User: The target is the hemerythrin HHE cation-binding protein from Acidiferrobacter.

Target sequence: MRIGEKGERGGPGFDDPLGLLAACHERIQGHCATLVRLAAHVRIHGGDGEARVAAARVHHYFAQAGRWHHEDEERDLAPLLGHHGDPALTALVARLMTEHRALEQAYASLEPVLRALPAAPGDVPIEPYVSLMRAHMAAENTMLLPRARALLAPSEITALGRAMAARRGVTIPGP

Starting nanobody sequence: QVQLVESGGGLVQPGRSLRLSCAASGYTVRDYAMAWYRQAPGKQRELVASIFPADFTKYADSVKGRFTISRDNGKNTVYLQMNSLKPEDTAVYYCNVFGGRYWGQGTQVTVSS

Modelled complex:
């Protein structure tokens, strides 16, 4: 699935890669909301068919699109920002990349439960992941992305979009 | 484990050329932003040239038009072609991935009459 072509109606394309990153945050927030509803449902009704469909949808998203999102930030955006040499921005980026490792660990604890929900009513341990992810996205939305938009030159924006498209196997027409 | 081995330095006269090589392991150079840095005696290490995923490149103003960064993904190697060398280019040259904490020994470039 191509984010710029199919994932978001009327949303940003690869010519607005910072907009795509923000749109990914909105999708991730939707999946976090789904996890909250899933946990409430399973607490009362257990891991029935409806719960399994919701869990599968969340898992499917994070198995691919969620990973691409972190790679966009780590492999493409962060080096471009670091090339500008601003110490405060460099420290912010380092913190956010460390948080990606913590998110991976938190999700690794959650994923097996999502893939095999118990039929009986019980708890789904979503809060460590959801709490960390929401705080992380808030920091990116309010601190990282605005600084990136103010700092990156048009050629750097183009390079970011091309790298994000290449990661997804999408061909972007030349100038 | 990351290893970066720089080579290709030497003593040359002004106006001549050198090609530096950086053999990398622990990173796939295609997938990461890679860069050459240099450090002259008594100065801080400075960024010279970068190559990003999708082959976008950037250069320090002092080397634009004279230096070219490139990579060979099959050999997992990054290169710096240095033309029209000046005494001011004298330094130890290092390569690294963006944000990398490990530094190799570097390769000495000396440009002198």
């Amino acid at each position: 699935m191509r984010i710029g072509e199919k994932g978001e109606r009327g949303g940003p394309g690869f010519d607005d890669p910072l907009g795509l990153l923000a749109a990914c945050h909105e999708r991730i927030q939707g999946h976090c909301a789904t996890l909250v509803r899933l946990a409430a449902h399973v607490r009362i009704h257990g891991g029935d068919g409806e719960a399994r469909v919701a869990a599968a949808r969340v898992h499917h998203y994070f198995a691919q699109a969620g990973r691409w999102h972190h790679e966009d930030e780590e492999r493409d955006l962060a080096p471009l920002l670091g090339h500008h040499g601003d110490p405060a921005l460099t420290a912010l980026v380092a913190r956010l990349m460390t948080e990606h490792r913590a998110l991976e660990q938190a999700y690794a604890s959650l994923e097996p439960v999502l893939r095999a929900l118990p039929a009986a009513p019980g708890d789904v341990p979503i809060e460590p992941y959801v709490s960390l992810m929401r705080a992380h996205m808030a920091a990116e939305n309010t601190m990282l992305l605005p600084r990136a938009r103010a700092l990156l030159a048009p050629s750097e924006i183009t390079a970011l979009g091309r790298a994000m498209a290449a990661r997804r196997g999408v061909t972007i027409p030349g100038p | 484990q990351v290893q970066l081995v720089e080579s290709g330095g030497g003593l040359v006269q002004p106006g001549r050329s050198l090609r530096l090589s950086c053999a990398a392991s622990g990173y796939t150079v295609r997938d990461y932003a890679m860069a050459w840095y240099r450090q002259a005696p008594g100065k801080q290490r400075e960024l010279v040239a970068s190559i990003f995923p999708a082959d976008f490149t950037k250069y320090a103003d002092s080397v634009k038009g004279r230096f070219t960064i490139s990579r060979d993904n099959g050999k997992n190697t990054v290169y710096l072609q240095m033309n029209s060398l000046k005494p001011e280019d004298t330094a130890v040259y290092y390569c690294n991935v963006f944000g990398g904490r490990y530094w190799g020994q570097g390769t000495q470039v000396t440009v002198s009459s």

Model: Every structure described here, and every gain, loss or tie, is computed rather than measured.

User: Numbering sequentially along each chain, what does F to D at position 56 of the binder do?

Model: The variant ranks lower than the starting design, which remains the running best. This CDR2 substitution trades an aromatic ring for a short, charged side chain. Neither design is placed on the target with confidence, so contacts cannot explain the drop.

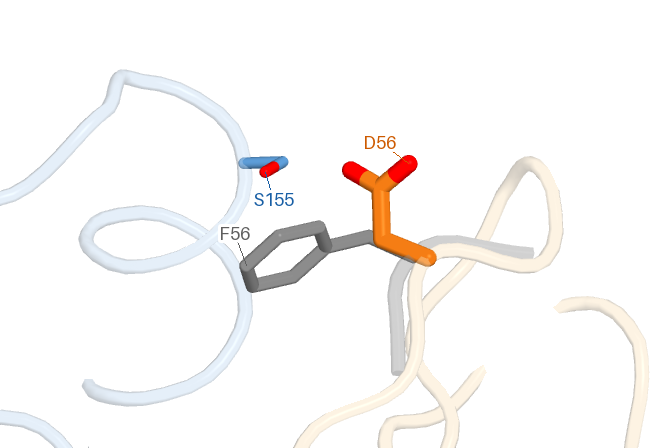
F to D at position 56 near target S155, with the old binder laid onto the new pose, the old side chain gray, the new one orange and target residues blue. Here and below, any dashes link polar atoms that lie close in one sampled model; the text follows the consensus of the predictions, so the two can differ.

User: What about P to I at position 53?

Model: It ranks better and becomes the running best. Where the proline design has no reliable placement, this one settles against the target's helices, with I53 in CDR2 grazing target D76, A163 and R167. Such light contact suggests that part of the gain comes from removing proline's constraint on the loop backbone.

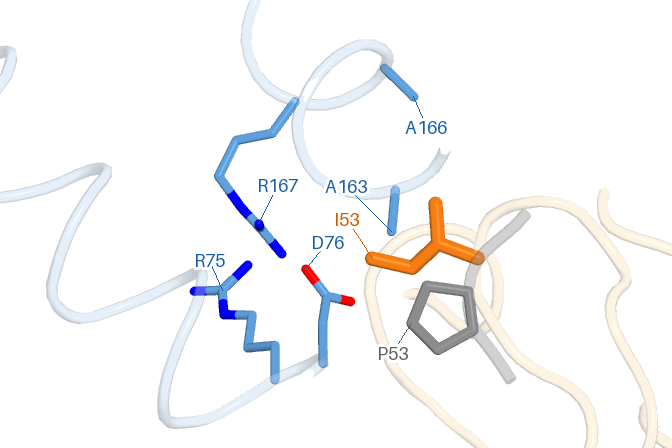
P to I at position 53, with target R75, D76, A163, A166 and R167.

User: How does K to T at position 58 fare?

Model: It ranks far worse, so K58 stays. In the running best, this CDR2 lysine lies against target H83 and E156 and forms a salt bridge with the latter. With threonine, the binder's placement becomes uncertain. A short, branched side chain probably cannot span the distance to those residues.

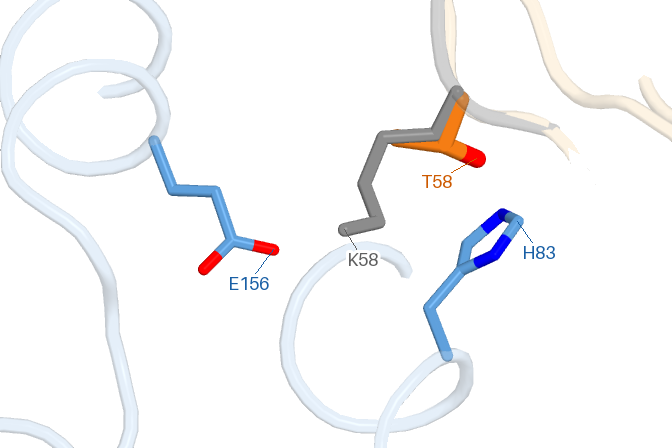
K to T at position 58, with the variant laid onto the earlier design's pose beside target H83 and E156.

User: And S to N at position 50?

Model: This variant ranks far lower and is set aside. S50 in CDR2 makes a hydrogen bond to target H83, whereas the asparagine variant has no dependable pose. Asparagine can form hydrogen bonds too, but its larger amide may not suit the space or geometry beside the histidine.

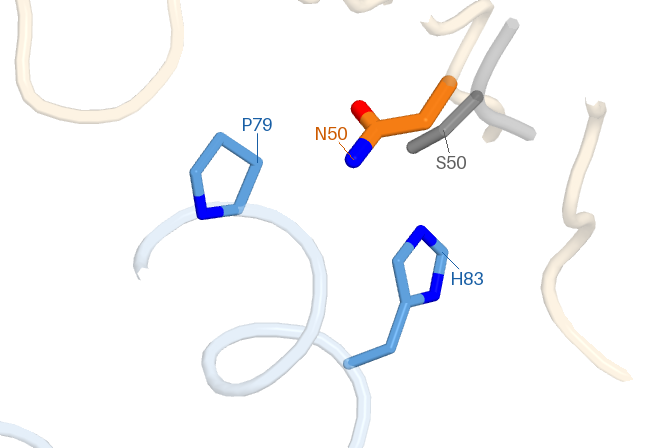
S to N at position 50, with target P79 and H83.

User: What happens with Y to V at position 32?

Model: The design ranks far worse, and Y32 is kept. This CDR1 tyrosine rests against target R75, and with valine the complex is no longer confidently modelled. An aromatic ring offers arginine a broad surface to lie along, which valine is probably too small to replace.

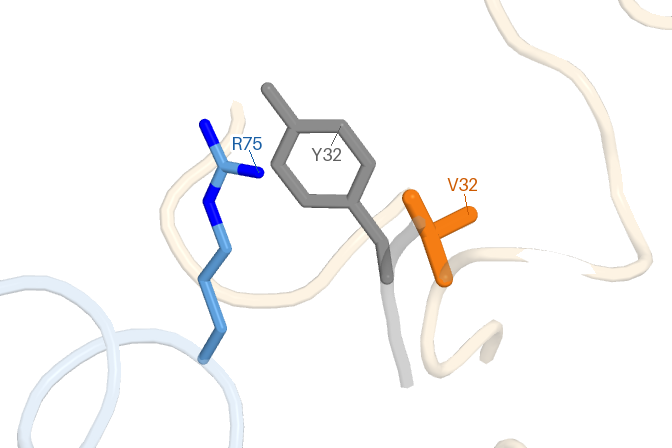
Y to V at position 32, with target R75.

User: What does S to T at position 50 do?

Model: It ranks about the same, so the running best keeps serine. Threonine preserves the hydrogen bond to target H83 and adds some packing against that residue. The shared hydroxyl likely explains why it is tolerated, though the extra methyl group brings no clear gain in this variant.

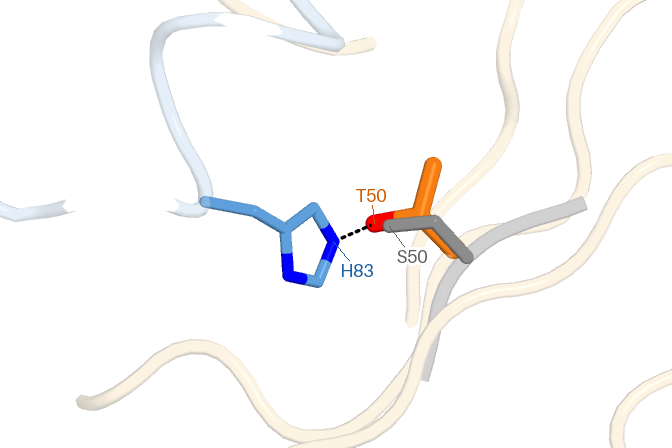
S to T at position 50, with target H83.

User: How about F to W at position 98?

Model: The ranking is essentially unchanged, and F98 stays. At this CDR3 position, either ring sits against target A78, P79 and G82. These small residues offer a largely nonpolar surface that phenylalanine seems to cover well enough already.

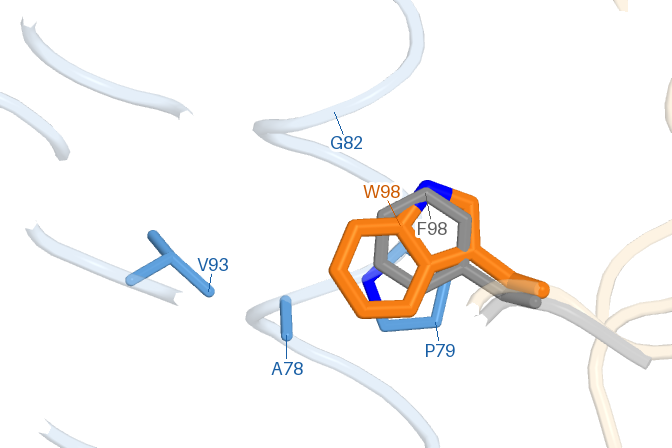
F to W at position 98, with target A78, P79, G82 and V93.

User: And D to N at position 31?

Model: It ranks about level with the running best and is not carried forward. Aspartate and asparagine alike only brush target R75 from CDR1. Since removing the negative charge makes little difference, a charge pairing with that arginine appears to contribute little.

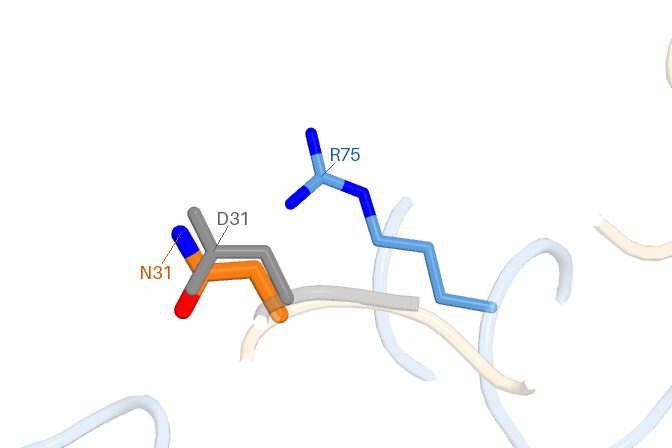
D to N at position 31, with target R75.

User: What comes of K to D at position 58?

Model: That variant ranks far lower, leaving K58 in place. Lysine's packing against target H83 and E156, along with its salt bridge, gives way to an unresolved pose. Aspartate is short, like threonine, and would also bring a negative charge near E156, so both lost reach and repulsion are plausible causes.

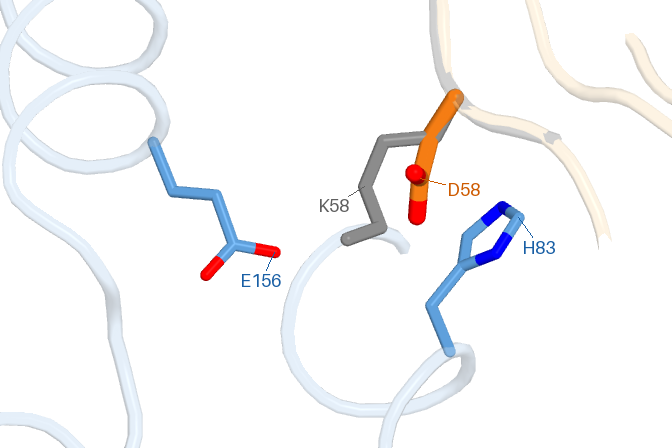
K to D at position 58, with the variant superimposed on the earlier design's pose near target H83 and E156.

User: How does A to I at position 54 turn out?

Model: It ranks higher, and I54 joins I53 in the running best. Alanine at this CDR2 position only just reaches target R162, while isoleucine nestles against A159, R162 and A163. The larger hydrophobic side chain probably fills space over the small alanines and along the nonpolar stem of the arginine.

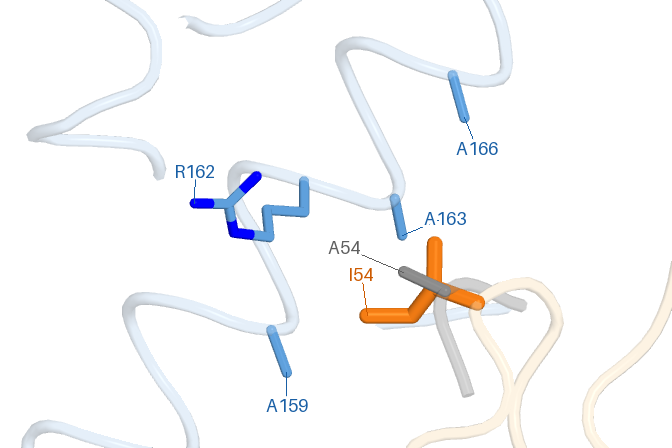
A to I at position 54, with target A159, R162, A163 and A166.

User: What about K to M at position 58?

Model: The two rank about equally, so lysine is retained. Methionine gives up the salt bridge but still lies against target H83 and E156, and it also reaches L80. Taken with the threonine and aspartate variants, this suggests that length and packing matter more here than positive charge, although the new L80 contact may offset the lost bridge.

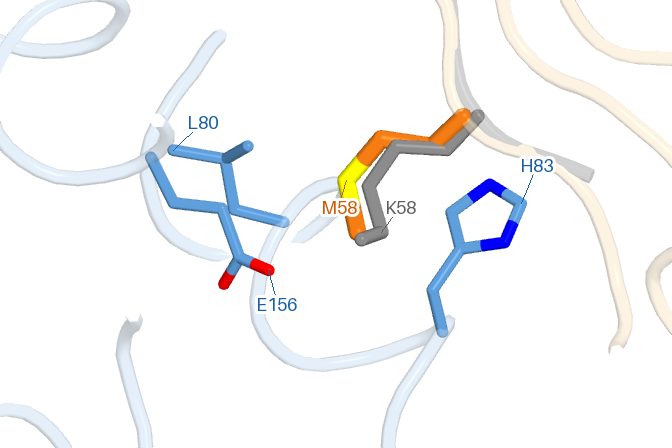
K to M at position 58, with target L80, H83 and E156.

User: What does F to W at position 52 do?

Model: It ranks far worse and is dropped. F52 in CDR2 presses against target P79 and L80, but the tryptophan variant cannot be placed reliably. The bulkier double ring may crowd this part of the interface.

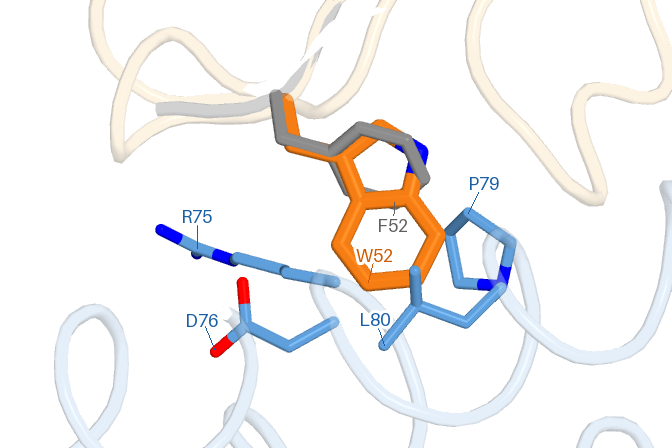
F to W at position 52, with the variant laid onto the earlier design's pose beside target R75, D76, P79 and L80.

User: And F to L at position 52?

Model: Leucine ranks better, giving a running best with L52, I53 and I54. Its packing shifts from target P79 and L80 to D76 and L80. With tryptophan far below phenylalanine and leucine above it, the likely lesson is that this spot suits a compact hydrophobic side chain, perhaps because it lets the surrounding loop sit more snugly.

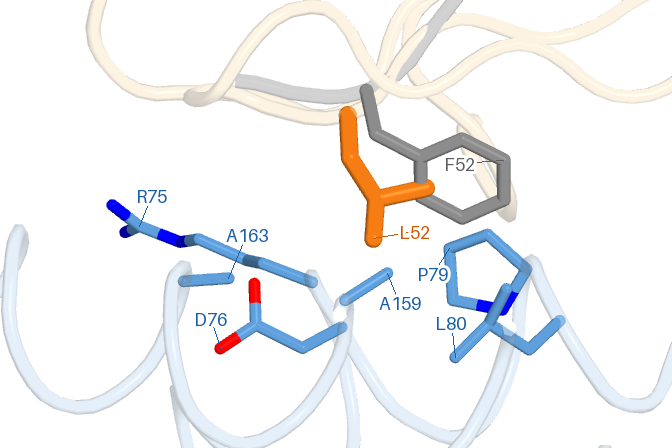
F to L at position 52, with target R75, D76, P79, L80, A159 and A163.

User: How does F to E at position 56 fare?

Model: The variant ranks far lower, so F56 remains. Its ring lies across target L80, S155, E156 and A159, linking helical stretches that are distant in sequence. With glutamate, no trustworthy pose emerges. Losing that hydrophobic cover and placing an acid near E156 could both hurt, which is consistent with aspartate also ranking lower here.

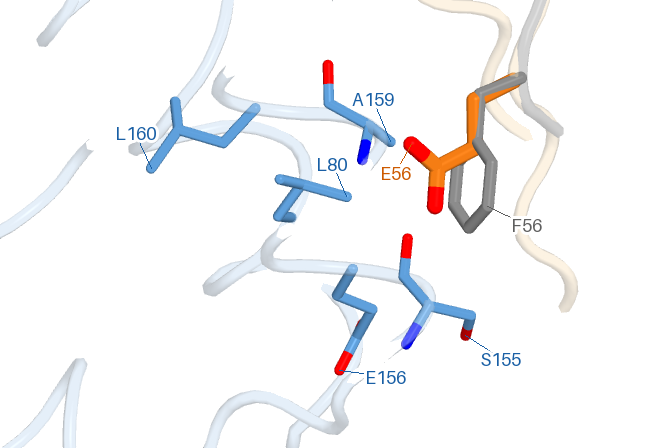
F to E at position 56, with the variant overlaid on the earlier design's pose near target L80, S155, E156, A159 and L160.

User: What does S to T at position 50 do in the current running best?

Model: This time it ranks higher, and T50 is carried forward. In this background, serine and threonine both form a hydrogen bond to target H83 and pack against it, so the contacts do not explain the gain. The same substitution is neutral before I54 and L52 are present, which suggests that its value depends on the rest of CDR2.

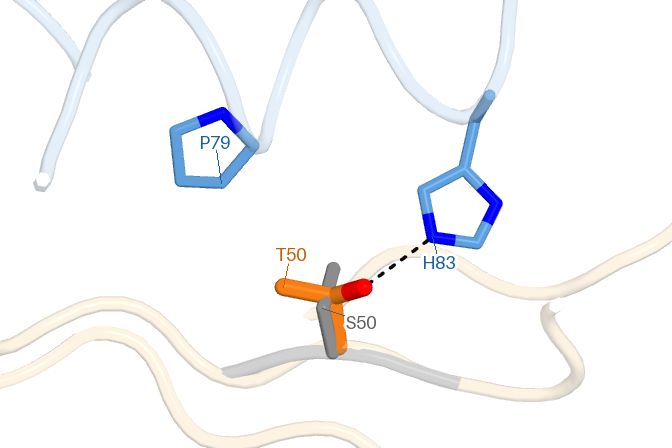
S to T at position 50, with target P79 and H83.

User: Which design ranks best overall?

Model: It is the one combining S to T at position 50, F to L at position 52, P to I at position 53 and A to I at position 54, all in CDR2. It ranks far better than the start and has a confidently predicted interface.

Final sequence: QVQLVESGGGLVQPGRSLRLSCAASGYTVRDYAMAWYRQAPGKQRELVATILIIDFTKYADSVKGRFTISRDNGKNTVYLQMNSLKPEDTAVYYCNVFGGRYWGQGTQVTVSS

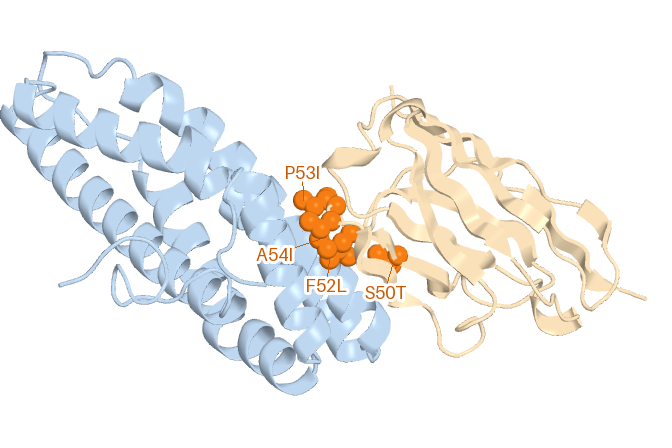
The whole final complex, with the target pale blue, the binder pale orange and the side chains that differ from the start as orange spheres.

User: What does this target want from a binder?

Model: The predictions favor a largely hydrophobic CDR2 laid against the target's helices. That means a compact leucine at position 52 against target L80, isoleucines at 53 and 54 around target A163, and phenylalanine at 56 spanning target L80 and the helix bearing E156. Position 50 suits a small hydroxyl side chain that hydrogen bonds to target H83, with threonine preferred in the final background. Position 58 appears to need a long side chain, either lysine or methionine, to reach target H83 and E156.

Outside CDR2, the favored design keeps Y32 against target R75 and an aromatic ring at 98 over target A78, P79 and G82. Position 31 accepts aspartate or asparagine, and its hydrogen bond to target R75 in the final model involves the backbone. Binder A33 meets target P79, and framework L47 meets target G82 and H83, but neither position is varied.

The predictions disfavor acidic residues at 56, short side chains at 58, valine at 32 and proline at 53. Added bulk also needs care: it ranks higher at 54 and is tolerated at 98, but asparagine at 50 and tryptophan at 52 are choices to avoid.